The target is a nucleotide modification associated domain-containing protein from Intestinibacter.

Target sequence: MEDRKVTFYDIVNKCIEIYERKNKDYGNSATKTYEQFGDISYATRINDKINRINSLITTNKQEVKDESLNDTIMDLANYAILWLVDRKNNSK

Starting minibinder sequence: STKEKIKAVKAWKKAQKRFFKEVKPQLKKPLEKYKDTPEYESVKAYADAQIENFKETLDDYDEQIEELEEELEEEEEEN

Co-folded model of the target and the binder:
Amino acid sequence: MEDRKVTFYDIVNKCIEIYERKNKDYGNSATKTYEQFGDISYATRINDKINRINSLITTNKQEVKDESLNDTIMDLANYAILWLVDRKNNSK
Amino acid sequence: STKEKIKAVKAWKKAQKRFFKEVKPQLKKPLEKYKDTPEYESVKAYADAQIENFKETLDDYDEQIEELEEELEEEEEEN
């Protein structure tokens, strides 16, 4: 296998896969809480991911840490995108 | 270094306490709006869960600090 560099699009495709899997399993609960609580619902979800990142980068655990960190970052990215989606749909 | 990690975690804990101080009233605000509606139970459960999650986050940072301080003591004893 050649030493192929990971691209922006490779990561976005993984984020889409995670979104579709979670949306199929759990529905649009994030949008529902946004309708009820507004921007703070997404700020708290993102804050949770940042706290998880903080914990992972200070641990001395090994390769499990790296995979968990990548997953947490992709979750954060998806919440940021969903936040924008809900803001646009509610401020037309 | 372990010392720098301890400093960082303490700073993050402090920032989390400040964040929660600003967020807590905003989490409670919708409870009044949704009182006497079918949604009240889910709104209350969400707000309560977020408040408990904040307390757990602070506890997690305290545990991290204790673990790092123990690690620092071991490093200093071996040097």

All the structures and binding effects here are computed predictions, not measurements.

## Mutant 1

We begin with F19H+L27Y+P30G+E71L, which is predicted to destabilize the complex relative to the starting design. On the binder's first helix, Tyr27 keeps leucine's contact with target Phe37 and adds hydrogen bonds to target Thr44 and the Ile40 backbone. But His19 and Gly30 only graze their target partners, Asn47 and Phe37, and on the second helix Leu71 loses a hydrogen bond to target Asn60. The losses may outweigh the gains.

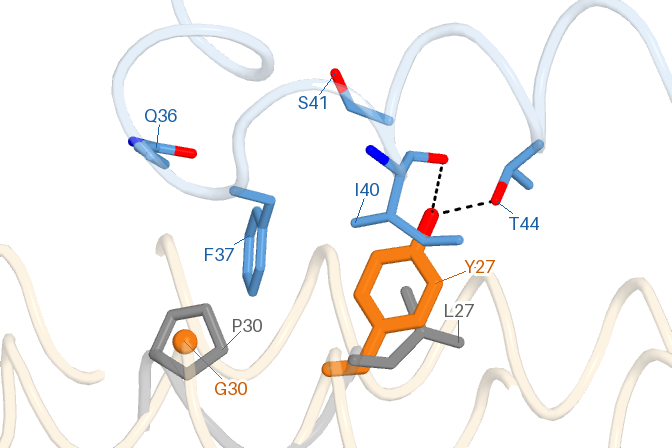
L27Y+P30G near target Phe37, Ile40 and Thr44, with old side chains in gray, new ones in orange and target residues in blue. These views use one predicted model apiece and draw its polar contacts as dashes; some don't hold up in repeat predictions, and the text doesn't count them.

## Mutant 2

With P30V+S42N+V43F+Y61F, predicted affinity falls sharply. Binder positions 30 and 43 still lie against target Phe37. On the second helix, however, Phe61 lacks the hydroxyl with which tyrosine bonded to target Asn51 and Asn54. That is a plausible cost, though we cannot separate it from the other swaps.

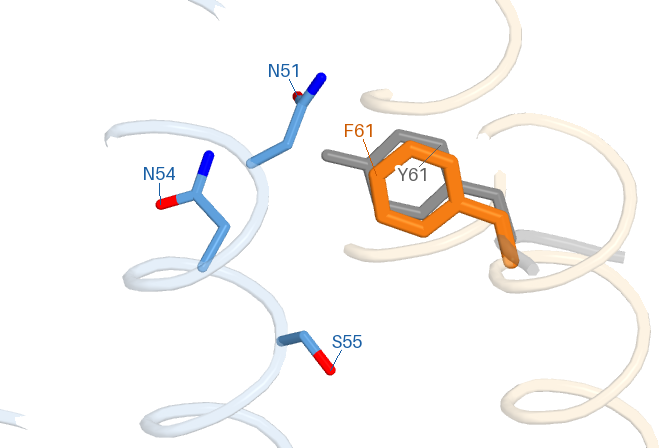
Y61F beside target Asn51, Asn54 and Ser55.

## Mutant 3

V9I+F19K+P30A+Q64S is far less likely to bind, by the model. The original side chains met target Thr58, Asn47, Phe37 and Ser55, so the swaps span much of the interface. The mutant cannot be placed reliably on the target, leaving us no new contacts to interpret.

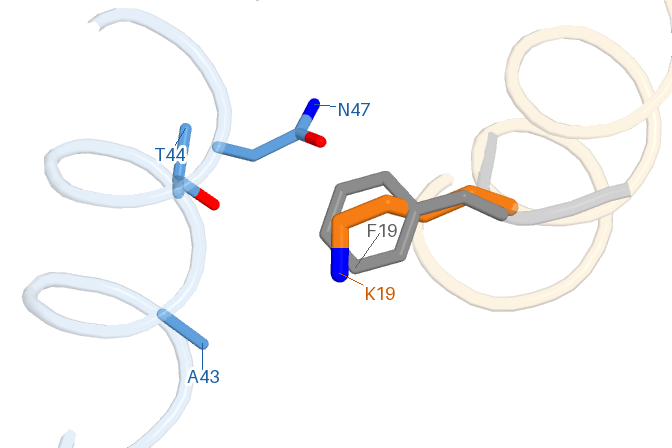
F19K with target Ala43, Thr44 and Asn47.

## Mutant 4

E71Q leaves predicted affinity about where it was. Glutamate and glutamine both hydrogen-bond to target Asn60, which suggests that this contact needs no negative charge. The starting design remains our best so far, the incumbent.

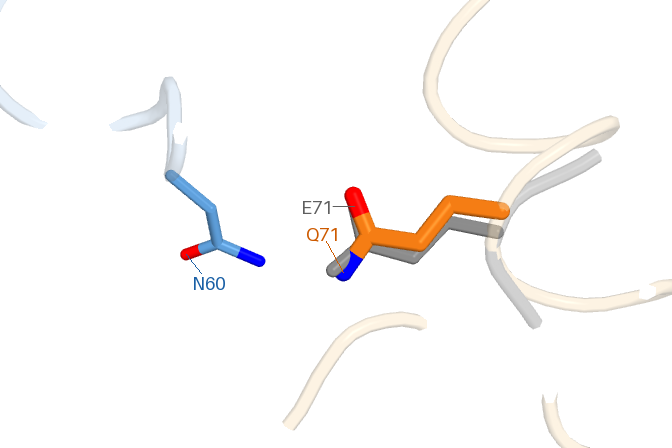
E71Q next to target Asn60.

## Mutant 5

P30E on its own is predicted to destabilize the complex. Glutamate still rests on target Phe37, and binder Val23 even gains a contact with target Thr44, so lost contacts are not the explanation. Perhaps proline's compact, nonpolar ring suits an aromatic neighbor better, or shapes the first helix usefully.

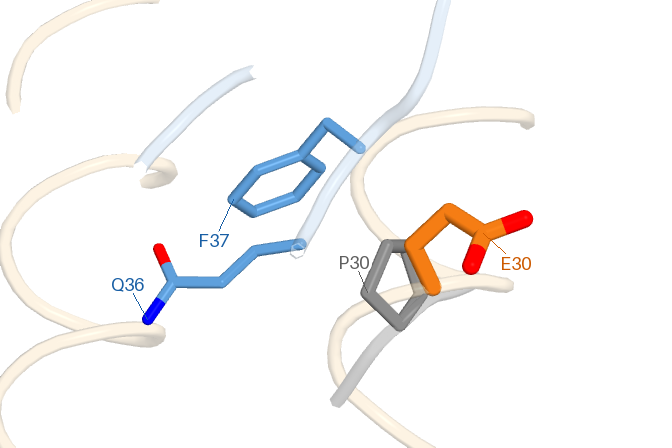
P30E alongside target Gln36 and Phe37.

## Mutant 6

With W12F, predicted affinity rises. Tryptophan on the first helix lay against target Asn54, Ile57 and Thr58, and phenylalanine gives up Ile57. Meanwhile, hydrogen bonds appear from binder Thr2 to target Asn60, and from binder Lys5 and Gln64 to the target backbone. The smaller ring may let this end of the binder settle more comfortably. This mutant becomes the incumbent.

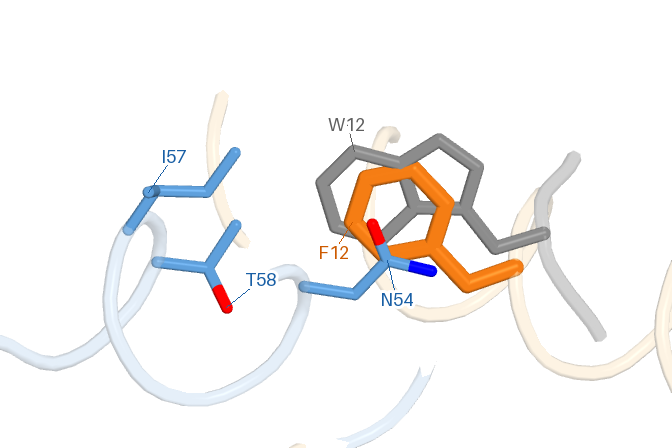
W12F among target Asn54, Ile57 and Thr58.

## Mutant 7

Adding F19Y+E39D+S42E+Q50E is predicted to stabilize the complex. Binder Tyr19 stays against target Asn47, as phenylalanine did. The other positions previously only brushed the target; now Asp39 and Glu42 form salt bridges with target Lys32, and Glu50 forms one with target Arg45. Pairing acids on the second helix with these positive charges probably helps, although no swap is isolated. All four are carried forward with W12F.

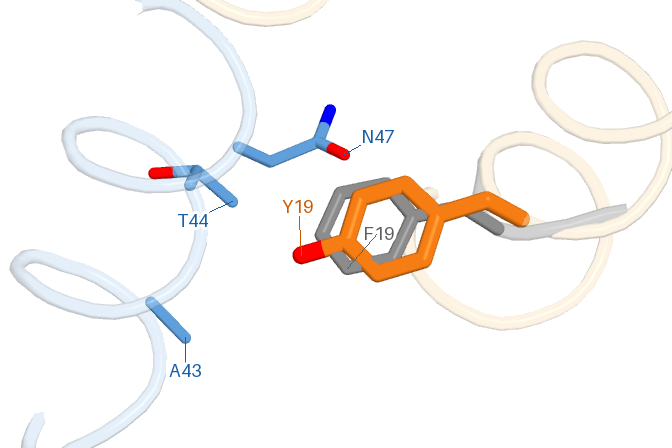
F19Y near target Ala43, Thr44 and Asn47.

## Mutant 8

Y34R+Y46L+E50L+N53L is less likely to bind than the new incumbent, by the model. Binder Leu50 makes broad contact but forfeits the salt bridge to target Arg45, while Leu53 touches target Asp48 without asparagine's hydrogen bond. Binder Asp39 also loses its bridge. Covering charged groups with nonpolar side chains may be a poor trade.

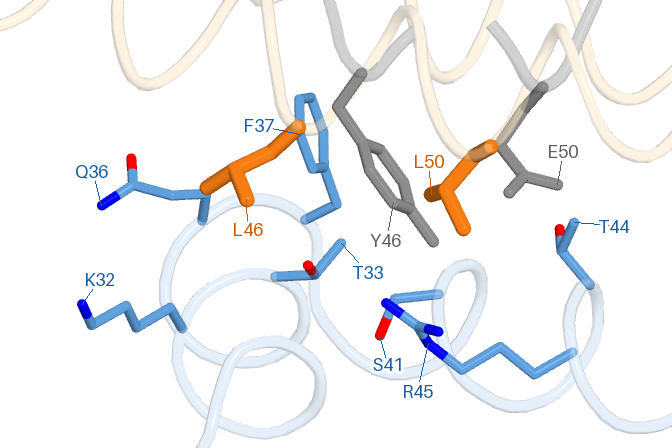
Y46L+E50L with target residues including Lys32, Thr33, Phe37 and Arg45.

## Mutant 9

Q26F+L27A+Y46F+A47V lowers predicted affinity. Binder Phe46 and Val47 hold on to target Phe37, but Phe26 loses glutamine's contact with target Ile40. Binder Glu50 also ends up near target Asp48, where the like charges could repel. Either change might contribute.

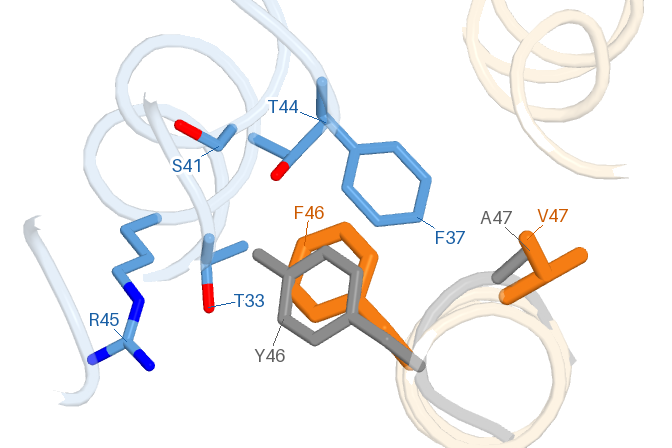
Y46F+A47V beside target Thr33, Phe37 and Ser41.

## Mutant 10

Y19N+P30Y+E50Q+Y61F is predicted to destabilize the complex severely. The swaps remove the ring facing target Asn47, the proline on target Phe37, the charge paired with target Arg45 and the hydroxyl bonded to target Asn51. No trustworthy bound arrangement emerges, so we cannot tell which matters most.

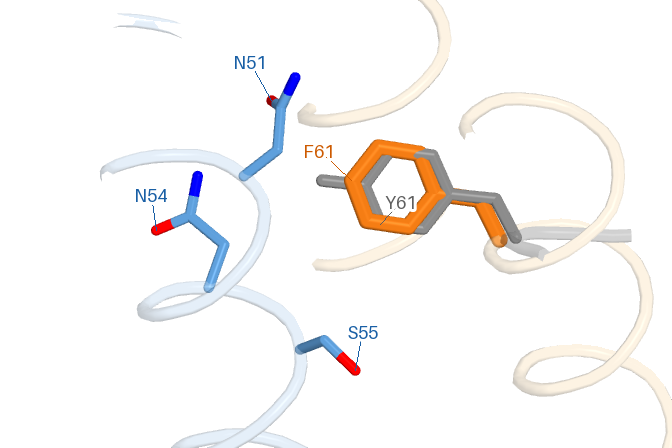
Y61F facing target Asn51, Asn54 and Ser55.

## Mutant 11

Q26K is about as likely to bind as the incumbent, by the model. Lysine leans on target Ile40 just as glutamine did, perhaps because both offer a stretch of hydrocarbon beneath a polar tip. The swap is not kept.

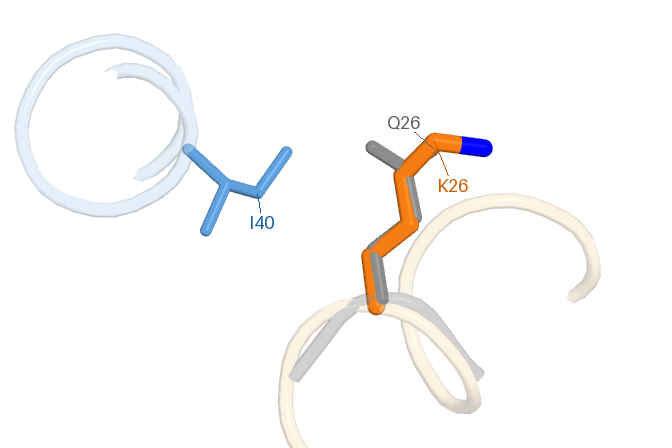
Q26K next to target Ile40.

## Mutant 12

For L27K+E42N+N53I+T57S, predicted affinity falls steeply. Binder Lys27 gains closer contact with target Phe37 and Thr44, but the second helix gives up a good deal. The salt bridges from positions 42 and 50 vanish, Ile53 cannot hydrogen-bond to target Asp48, and Ser57 slips away from target Asn51. The weakened polar network is a likely cause.

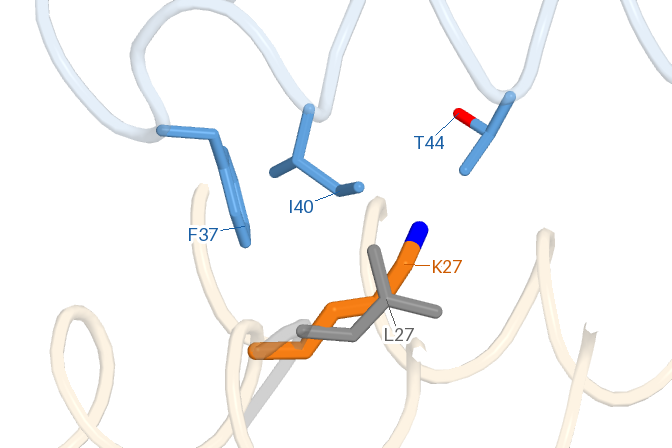
L27K among target Phe37, Ile40 and Thr44.

## Mutant 13

F12L+Q16F+E42Y+Y61L makes binding much less likely, by the model. Neither new leucine holds a steady target contact where the aromatic rings did, and binder Phe16 loses glutamine's hydrogen bonds to target Asn47 and Asn51. Binder Tyr42 exchanges a salt bridge for a hydrogen bond to target Thr33 and contact with target Gln36, apparently too little compensation.

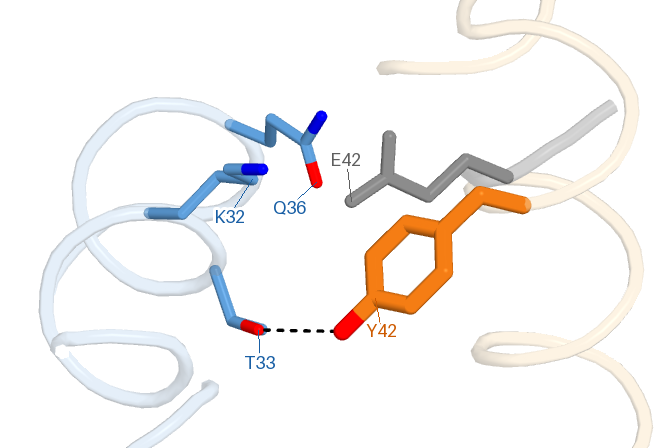
E42Y with target Lys32, Thr33 and Gln36.

## Mutant 14

K5Q+Q16L+Y34S+F54S is predicted to destabilize the complex greatly. Binder Gln5 finds a hydrogen bond to target Asn60, but Leu16 loses those to target Asn47 and Asn51. The small serines fail to replace the aromatic rings against target Gln36 and Thr44, and the bridge to target Arg45 disappears. The cost may well be shared.

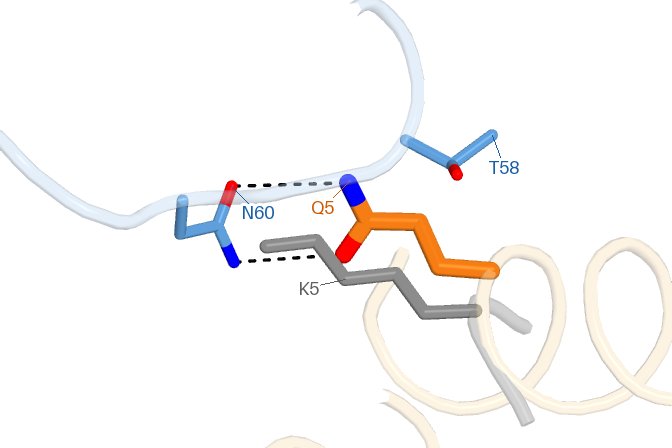
K5Q near target Thr58 and Asn60.

## Mutant 15

With L27F alone, predicted affinity falls. The incumbent's leucine only skims target Phe37, Ile40 and Thr44, whereas phenylalanine presses against them all. Notice that more contact need not mean a better design. The bulkier ring might strain the fit, but the contacts themselves do not explain the result.

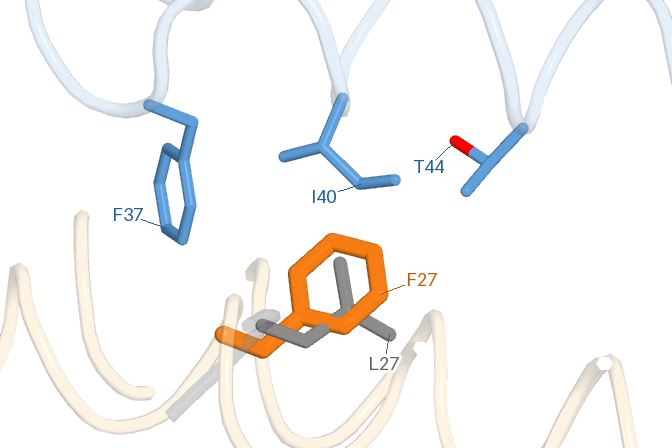
L27F beside target Phe37, Ile40 and Thr44.

## Mutant 16

V9F+P30F+D39T+Y61K is far less likely to bind, by the model. It puts large rings where compact residues met target Thr58 and Phe37, removes an acid paired with target Lys32, and replaces the tyrosine at target Asn51. Crowding and lost polar bonds are only guesses, since the modelled placement is too uncertain to read.

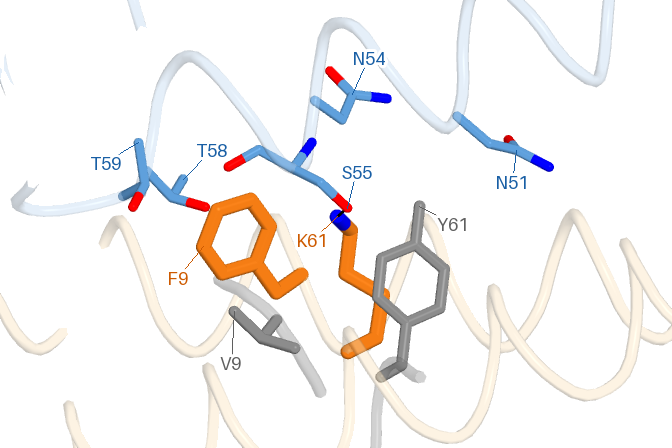
Y61K+V9F with target Asn51, Asn54 and Thr58.

## Mutant 17

A47S makes essentially no difference to the predicted stability of the complex. Serine sits against target Phe37 as alanine did, so this second-helix position seems to tolerate a small hydroxyl group. The incumbent keeps alanine.

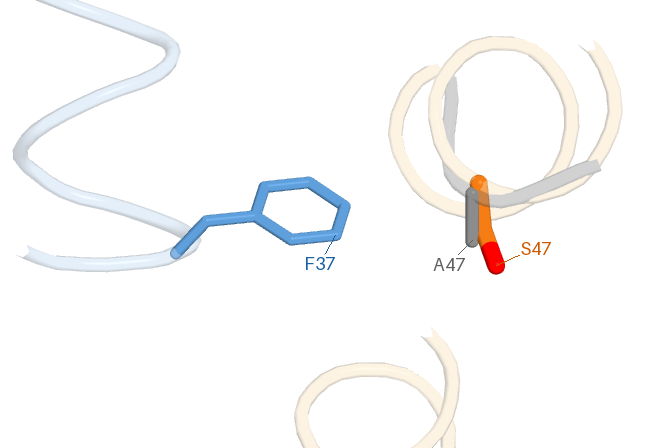
A47S next to target Phe37.

## Mutant 18

Q16D+P30S+D39K+A47T brings a large fall in predicted affinity. Binder Asp16 preserves the hydrogen bonds to target Asn47 and Asn51, and Ser30 still meets target Phe37, though Thr47 scarcely does. Reversing the charge at position 39 removes its bridge to target Lys32, and binder Glu50 loses target Arg45 too. Poorer charge matching is one reasonable explanation.

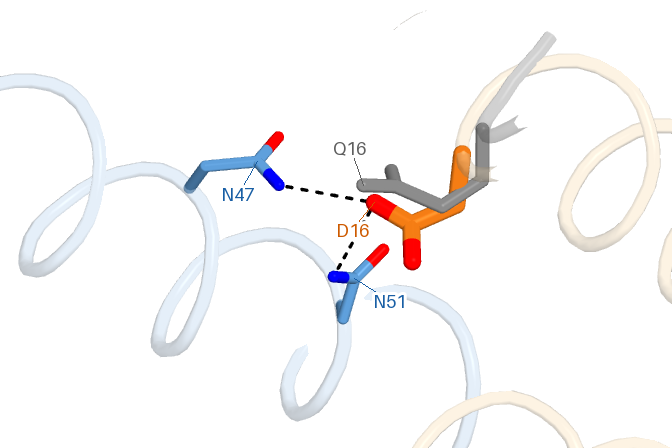
Q16D alongside target Asn47 and Asn51.

## Mutant 19

P30N by itself is predicted to destabilize the complex strongly. Asparagine still touches target Phe37, but the effects spread. Although binder Leu27 and Tyr46 gain contacts, binder Gln26, Asp39 and Ala47 lose theirs with target Ile40, Lys32 and Phe37, respectively. Together with P30E, this suggests that proline's constrained backbone helps position the surrounding interface.

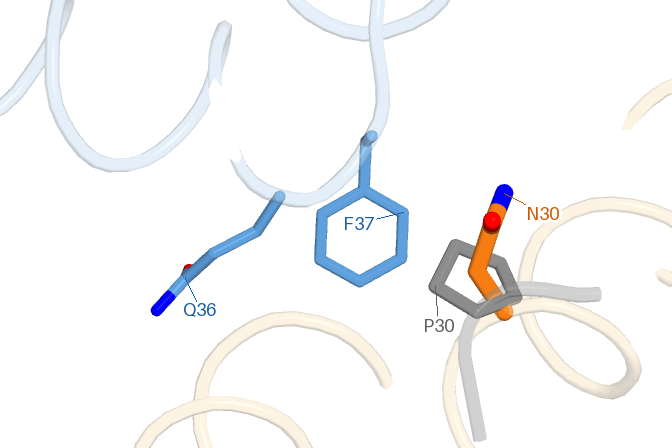
P30N near target Gln36 and Phe37.

## What this target wants

The best design overall is mutant 7, which carries W12F+F19Y+E39D+S42E+Q50E. Its predicted affinity is higher than the starting design's, and its interface is modelled with confidence.

Final sequence: STKEKIKAVKAFKKAQKRYFKEVKPQLKKPLEKYKDTPDYEEVKAYADAEIENFKETLDDYDEQIEELEEELEEEEEEN

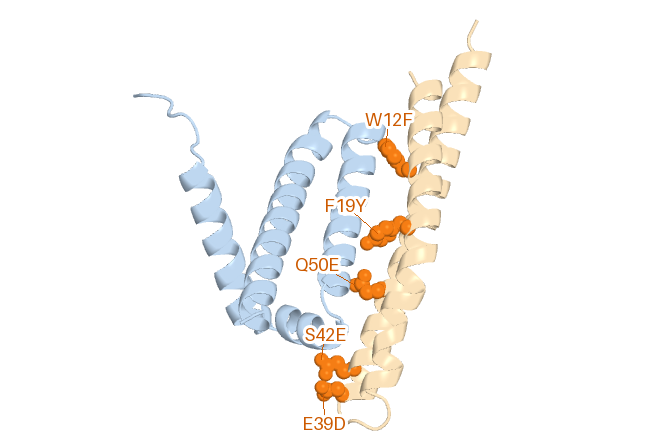
The whole final complex, with the target in pale blue, the binder in pale orange and side chains that differ from the start as orange spheres.

Let's walk along the interface. Opposite target Lys32 and Arg45, the predictions favor acids at binder positions 39, 42 and 50, with the caution that these arrived together, along with Tyr19. Around target Phe37 and Ile40, they favor a largely nonpolar binder surface made of Val23, Pro30, Val43, Tyr46 and a small residue at 47. Single swaps support keeping proline at 30 and choosing leucine over phenylalanine at 27.

In the middle, the favored design offers hydrogen-bonding partners: binder Gln16 for target Asn47 and Asn51, binder Asn53 for target Asp48, and binder Tyr61 for target Asn51. Here the evidence comes only from combined swaps. Against target Asn54 and Thr58, phenylalanine at binder position 12 is preferred to tryptophan, the one gain traced to a single swap.

The predictions leave room for Lys26, Ser47 or Gln71 in the binder. They argue against replacing Pro30, removing or reversing the interface acids, trading polar partners for nonpolar ones, and adding bulk merely to touch more of the target.